The starting design is a 69-residue, three-helix minibinder directed at MobC, a bacterial plasmid mobilization relaxosome protein. All structures and outcomes described here come from computation rather than measurement.

Target sequence: MEKRTREIKIRLTDSEHQRLIDRCDRTHLAEWLRQLGLGEHTSRKRRLPDVAPELLRQVSGIGNNLNQIARRLNQLDGLNPTDRVSLLAVLNSLDRNLSELLEQHRDR

Starting binder sequence: PSPIERRLERMIKELREAKREAEKTGSKKGLLRFLKIARDILRLAGEAGNAKAILETAEIMNAYIEAIN

Predicted starting complex, target first:
């Protein structure tokens, strides 16, 4: 196997760096980035919780709420009243879904 | 930063720690603790109108939820 002798520097904002760390599924960020860039990345299966399929479906449904929140917040240059109402509605729906999930599954 | 903003920053740190623990153990308790902390952040950030905290929390949640689906 060839030795790695070449380096690149990637400048990141603090926010970009943290977001990459949050998503990284390898021990080292450089390894993960290299694998992604070369098209060689295979997602490591994280340890899946040993839980009922219903709970996993509810968690997957929360992902849809989160995508709506992220999409709306990334599109806003400023919060007009309509965008604020729409965001609050999605947040309320998410709160309801999380609360129902937590109550149903808080068992011993 | 305001007292509420400092509290949100501390809770987001706790959320990241809870994510790591949930990923390490793969346990139901870890998943539920992670989700409860996230909900508490979203409630406080939503009440405070803190869009940055809402987005950051949503992104941390997405990173975990996508990894386990």

Binder helices 2 and 3 lie against a leucine-rich helical surface. From helix 2, L32, L35 and L42 together cover target L94, L98, L101, L102 and H105, while R39 and R43 hydrogen-bond to target S99. From helix 3, I54, L55, M61 and I65 meet a stretch that includes target V59, L66, L73 and L91. Binder R16, E59 and E66 form salt bridges with target D22, R19 and R23, respectively. Each candidate introduces substitutions into the baseline, the best binder up to that point.

## Candidate 1: N62Q, N69D

The binder bearing N62Q and N69D is predicted to bind better than the starting design and becomes the baseline. Q62 keeps the contact with target L66 and the hydrogen bond to target N67. Whereas N69 only grazes target L56 and S60, D69 lies against target K45 and forms a backbone-to-backbone hydrogen bond with target R46. The pose shifts, bringing binder E66 and A67 into hydrogen bonds with the same loop and binder L31 against target V51. Engaging this loop may explain the gain, although neither substitution is tested alone.

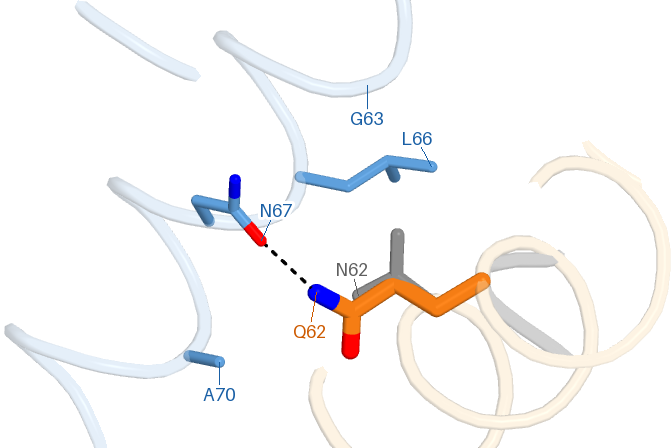
N62Q beside target G63, L66, N67 and A70, with the old side chain in gray, the new one in orange and target residues in blue. Here and below, any dashes link polar atoms that lie close in one sampled model; only those that persist from model to model count as bonds in the text.

## Candidate 2: E23L

Once E23L is introduced, the modelled interaction weakens sharply, and the baseline stands. In helix 1, E23 rests against target R46, whereas L23 makes a backbone hydrogen bond to it. Losing a negative charge near a basic loop could be costly in this particular sequence, but the contacts do not account for so large a drop.

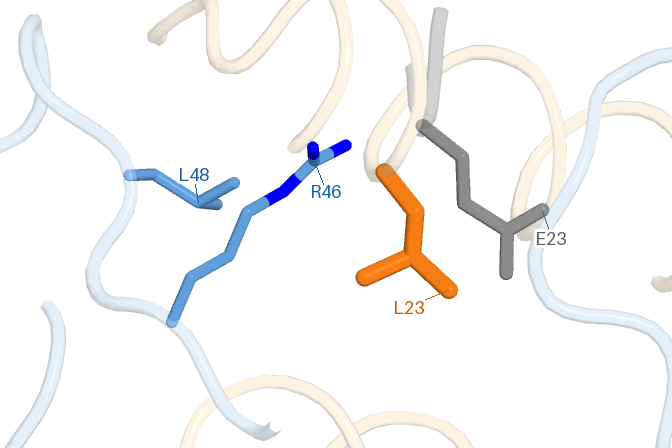
E23L with target R46 and L48.

## Candidate 3: K28N, G46W, Q62H

The K28N, G46W and Q62H variant is predicted to bind worse and is dropped. In helix 2, N28 trades the lysine's contacts with target L55 and H105 for target V51 and the backbone of A52. W46 reaches target R84, L87, L88 and L91, where glycine has no lasting contact, and H62 preserves the hydrogen bond to target N67. Elsewhere, binder L31, R43 and E59 lose contacts with target V59, D95 and R19, respectively, suggesting that the new contacts come at the expense of the existing fit.

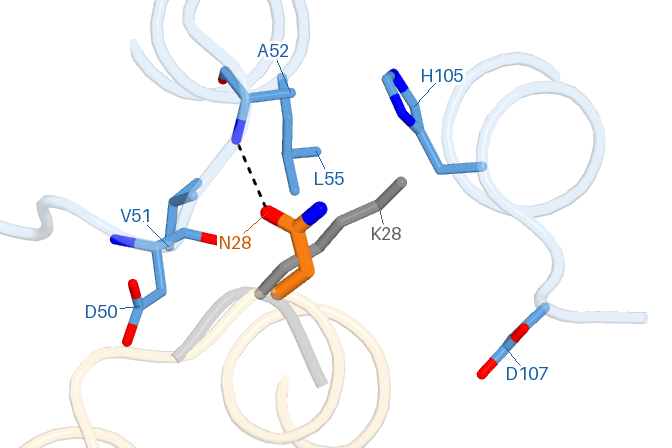
K28N with target D50, V51, A52, L55, H105 and D107.

## Candidate 4: R16S, R39V

Here R16S and R39V greatly lower predicted binding, and neither is kept. In the baseline, R16 of helix 1 touches target Q18 and pairs with target D22, while R39 of helix 2 lies along target L98 and L102 and hydrogen-bonds to S99. The variant cannot be placed reliably on the target. The shorter side chains presumably lack the reach for these contacts, but their effects are not separated.

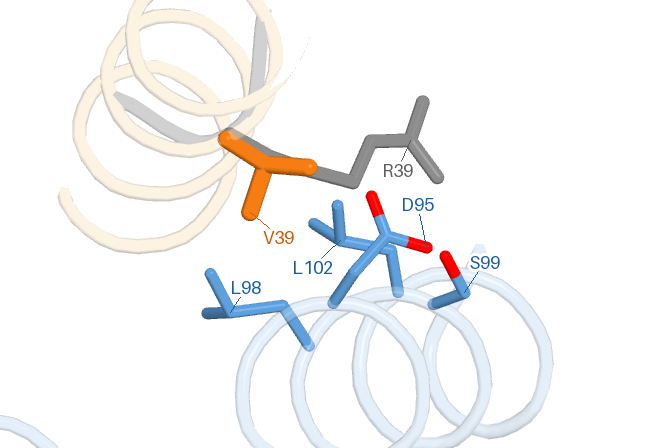
R39V, with the variant overlaid on the earlier design's pose, beside target D95, L98, S99 and L102.

## Candidate 5: G30A, A51D, A58V

Here G30A, A51D and A58V are examined. Predicted binding is essentially unaffected, so the baseline stays. In helix 3, D51 adds a salt bridge to target R84 and sits more firmly against target L73, and V58 fills out glancing contacts with target L66 and I69. Binder position 30 stays off the interface, and binder K28 loses target L55. The added contacts bring no net benefit in this combination.

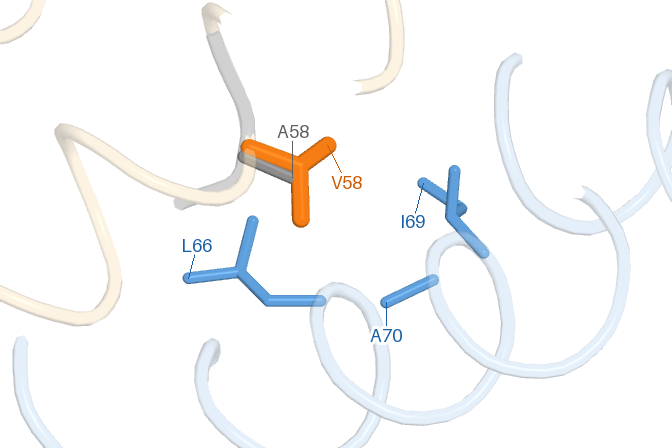
A58V with target L66, I69 and A70.

## Candidate 6: E23T, S27N, L35I

The binder bearing E23T, S27N and L35I is predicted to bind far worse than the baseline and is discarded. Beforehand, E23 contacts target R46, the loop residue S27 skims target L48, D50 and V51, and L35 sits against target L98 and L101. No dependable bound arrangement emerges afterward. Isoleucine branches close to the backbone and may fit those leucines poorly, though either other substitution could be responsible.

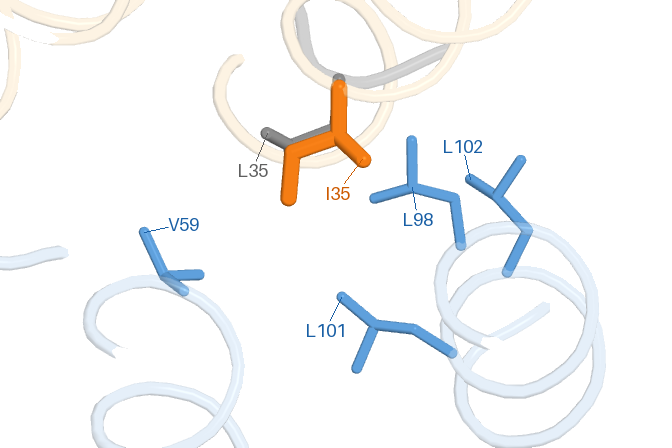
L35I with target V59, L98, L101 and L102.

## Candidate 7: L32D

Once L32D is introduced, the computed interaction weakens drastically, and the substitution is rejected. L32 of helix 2 nestles among target L55, L102 and H105; with aspartate there, the binder's placement becomes uncertain. The likely cause is the loss of nonpolar contact, together with the cost of stripping water from a carboxylate in a largely hydrophobic site.

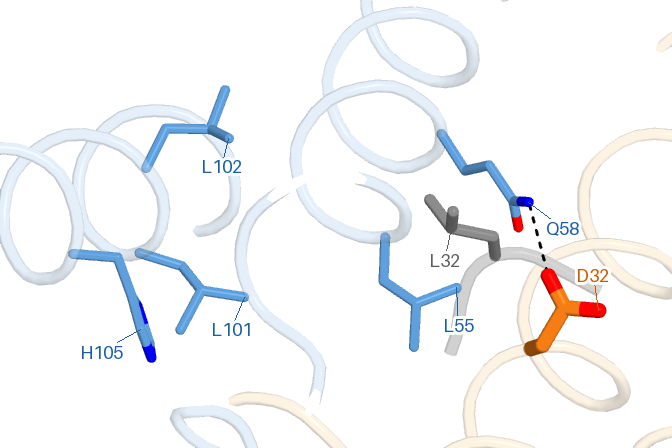
L32D with target L55, Q58, L101, L102 and H105.

## Candidate 8: E23L, A51D, Y64F

The E23L, A51D and Y64F variant is predicted to bind better and becomes the baseline. D51 again contacts target L73 and pairs with target R84. L23 now both rests against target R46 and makes a backbone hydrogen bond to it. F64, in helix 3, gives up the tyrosine's marginal contact with target L48, and binder K28 gains a hydrogen bond to the backbone of target H105. Because E23L alone is strongly unfavorable and A51D appears in a neutral combination, their effects seem to depend on context; Y64F is not isolated.

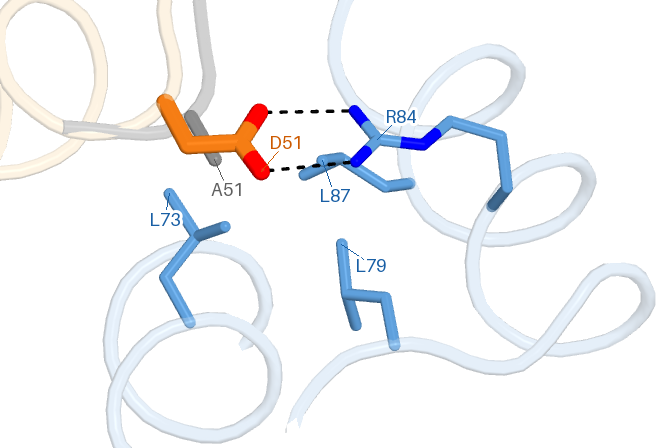
A51D with target L73, L79, R84 and L87.

## Candidate 9: A67F, D69N

Here A67F and D69N keep predicted binding about steady and are not carried forward. F67, at the end of helix 3, retains the backbone bond to target R46 and adds contact with target D25. The terminal N69 hydrogen-bonds to target S60, giving up the aspartate's contacts with target K45 and R46 and its salt bridge to R47. These changes may cancel, or each may matter little.

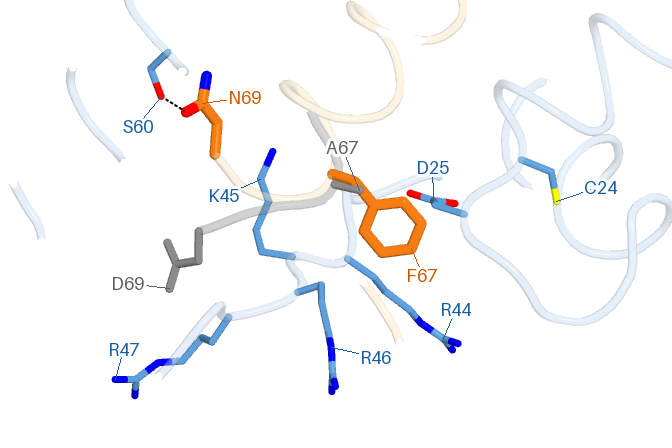
A67F and D69N with target C24, D25, R44, K45, R46, R47 and S60.

## Candidate 10: L32F

Here L32F is examined. Modelled binding is diminished, and leucine is retained. F32 keeps contact with target L102 and H105 and adds L55, but other helix 2 contacts rearrange: binder L35 moves from target L101 to V59, binder L42 moves from target L94 to L66, and binder K28 loses its hydrogen bond to target H105. The larger ring appears to disturb the seating of the helix, implying that shape matters here as well as hydrophobicity.

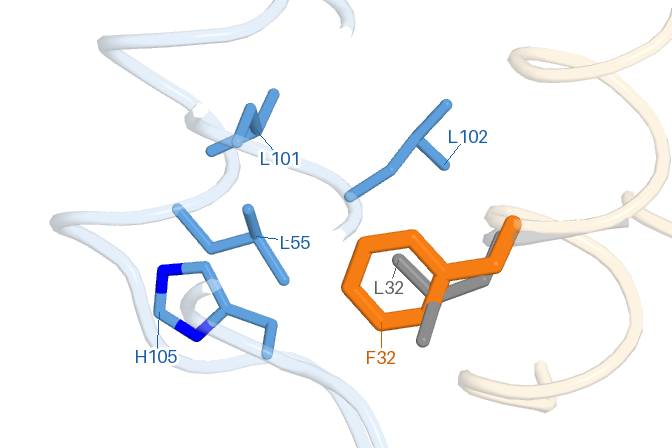
L32F with target L55, L101, L102 and H105.

## Candidate 11: G26A, I68L

The binder bearing G26A and I68L is expected to bind about as well as the baseline, which remains in place. Both positions lie in binder loops. A26 settles against target R46, where glycine only brushes the target segment from R46 to V51. L68 meets target L48 as isoleucine does, consistent with a site that accepts either shape.

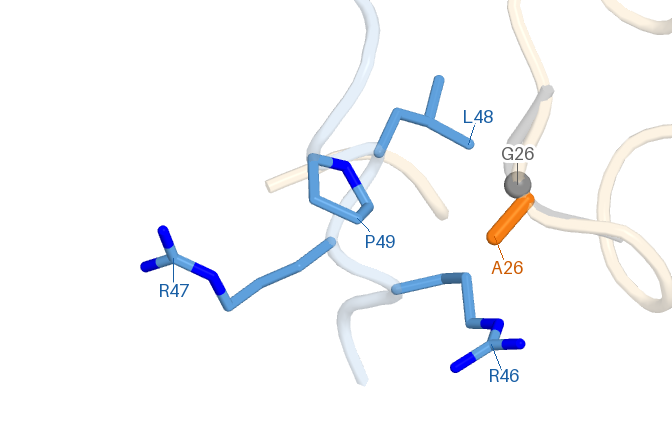
G26A with target R46, R47, L48 and P49.

## Candidate 12: K24R

Once K24R is introduced, the predicted interaction persists essentially unaltered, and lysine is kept. Either residue at this helix 1 position makes a backbone hydrogen bond to target R46, which probably explains why exchanging one basic side chain for another matters little.

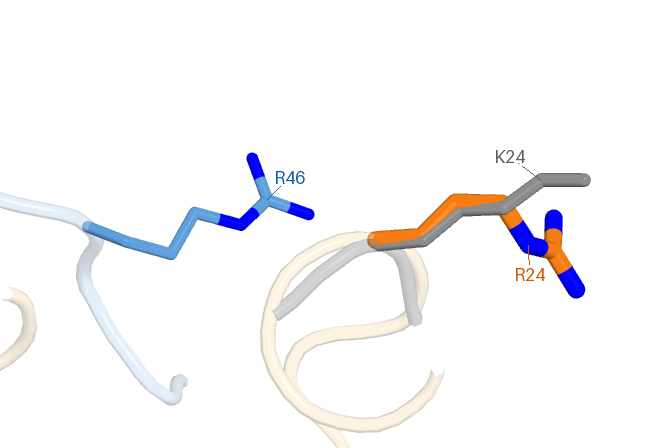
K24R with target R46.

## Candidate 13: R43F, I54V

The R43F and I54V variant shows no clear predicted gain or loss and is not adopted. F43 loses the arginine's salt bridge to target D95 and hydrogen bond to target S99. Binder R39, one helical turn away, takes up a salt bridge with D95 and may compensate. The smaller V54 still reaches target L73 and L91.

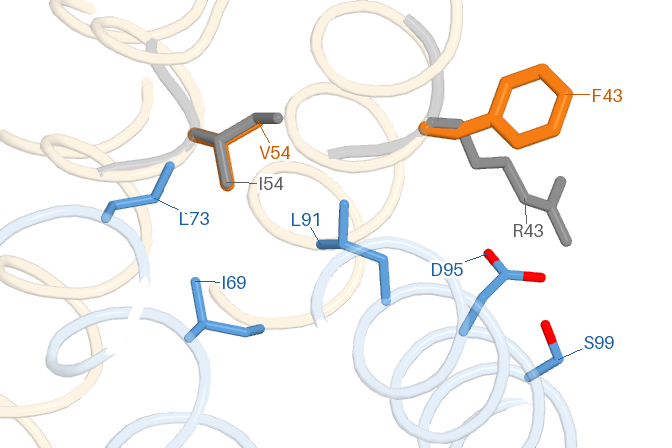
I54V and R43F with target I69, L73, L91, D95 and S99.

## Candidate 14: K19G, L35A

Here K19G and L35A lower predicted binding severely, leaving the baseline unchanged. G19 loses the lysine's hydrogen bond to the backbone of target D22, and A35 only grazes target L98 and L102, where leucine fits against L98 and L101. The salt bridge from binder E59 to target R19 also disappears. A gap in the hydrophobic interface and a glycine that loosens helix 1 are both plausible causes.

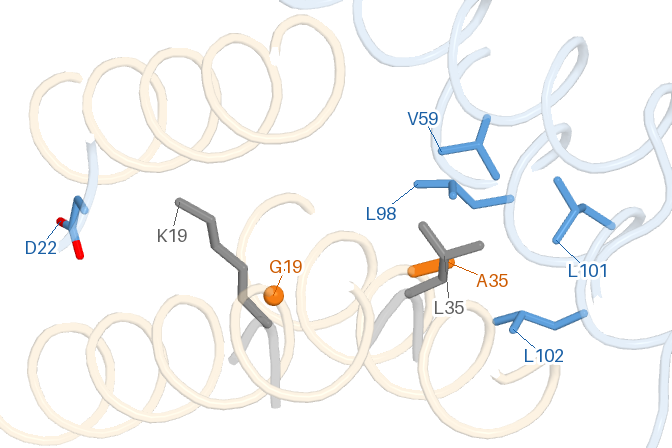
L35A and K19G with target D22, V59, L98, L101 and L102.

## Candidate 15: D51E, D69N

Here D51E and D69N are examined. Computed binding is diminished, and both aspartates stay. E51 still touches target L73 but, despite its equal charge, loses the salt bridge to target R84. N69 again leaves target K45, R46 and R47 for S60. Since D69N is tolerated alongside A67F, the extra length of glutamate is a reasonable suspect, although F67 may mask a cost of D69N in that candidate.

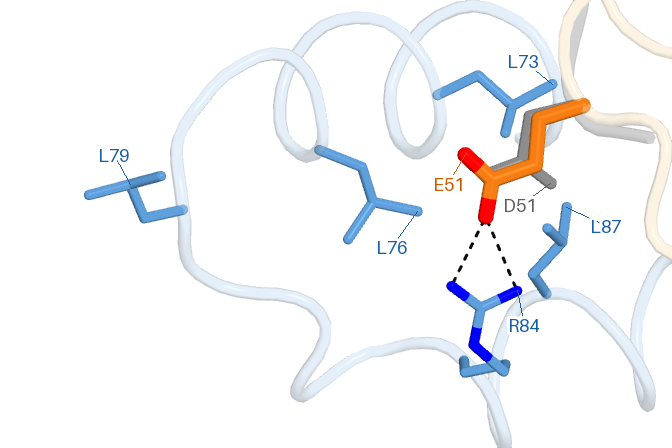
D51E with target L73, L76, L79, R84 and L87.

## Candidate 16: R16D

The binder bearing R16D is predicted to hold the target about as well as the baseline and is not taken forward. D16 loses the contact with target Q18 and the salt bridge to target D22, and binder K19 and E59 also release target D22 and R19. Tolerance of this charge reversal suggests that the polar patch contributes little, and points to R39V as the likelier cause of the loss in candidate 4.

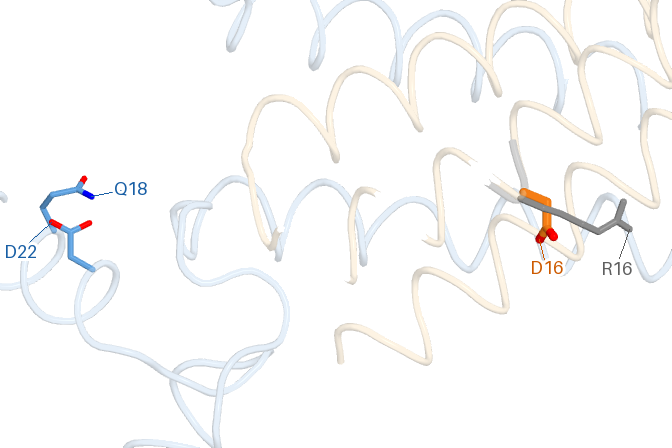
R16D with target Q18 and D22.

## Candidate 17: G30A

Once G30A is introduced, the predicted interaction strengthens, and this candidate becomes the baseline. Neither residue makes lasting contact with the target, so contacts do not explain the gain. Alanine favors helices more than glycine does and may steady helix 2. The same substitution is part of the neutral candidate 5, where its partners or the earlier baseline may obscure a benefit.

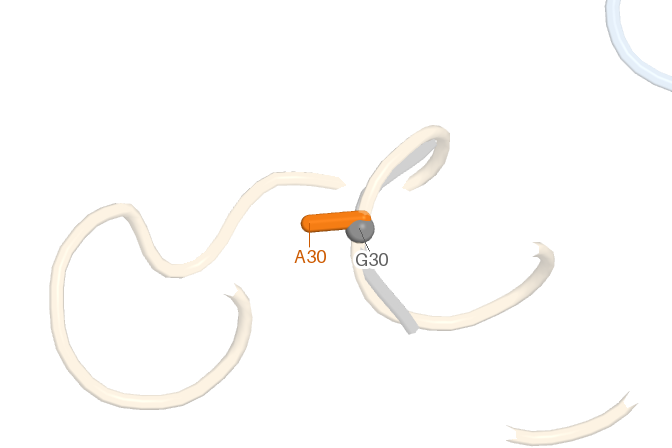
G30A, with no target residue near enough to be drawn.

## The resulting design and the target's preferences

Candidate 17 is the best design overall, carrying E23L, G30A, A51D, N62Q, Y64F and N69D. It is predicted to bind far better than the starting design, with a confidently modelled interface.

Final binder sequence: PSPIERRLERMIKELREAKREALKTGSKKALLRFLKIARDILRLAGEAGNDKAILETAEIMQAFIEAID

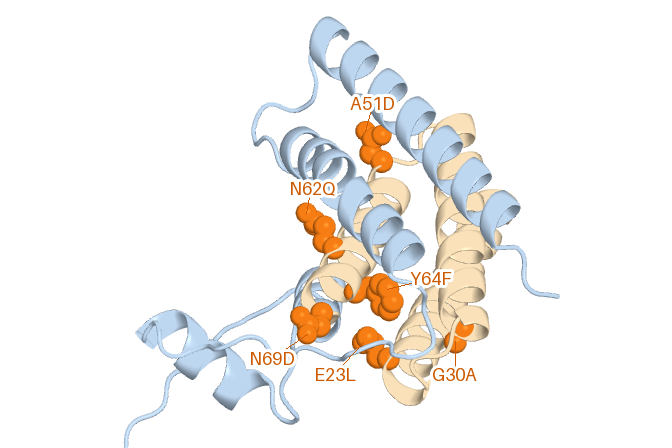
The final complex, with the target in pale blue, the binder in pale orange and side chains that differ from the start as orange spheres.

The predictions favor a close aliphatic fit to the target's leucine-rich helices. The clearest case is leucine at binder position 32, against target L102 and H105. Combined substitutions also support keeping binder L35 against target L98 and L101, and binder R39, whose long side chain covers leucines while reaching target S99. Binder L31, L42, I54, L55, M61 and I65 extend this nonpolar face, although most are untested.

Around that core, the favored designs have an aspartate at binder position 51 facing target R84, a glutamine at 62 facing target N67, a C-terminal segment hydrogen-bonded to target K45 and R46, and alanine at binder position 30. Binder positions 16, 24, 26, 43, 54 and 68 accept at least one alternative. The predictions argue against aspartate or a bulky ring at position 32, against E23L without its accompanying substitutions and, less directly, against shortening or reshaping L35 and R39 or lengthening D51. Extra contacts are not expected to help when they displace the existing hydrophobic fit.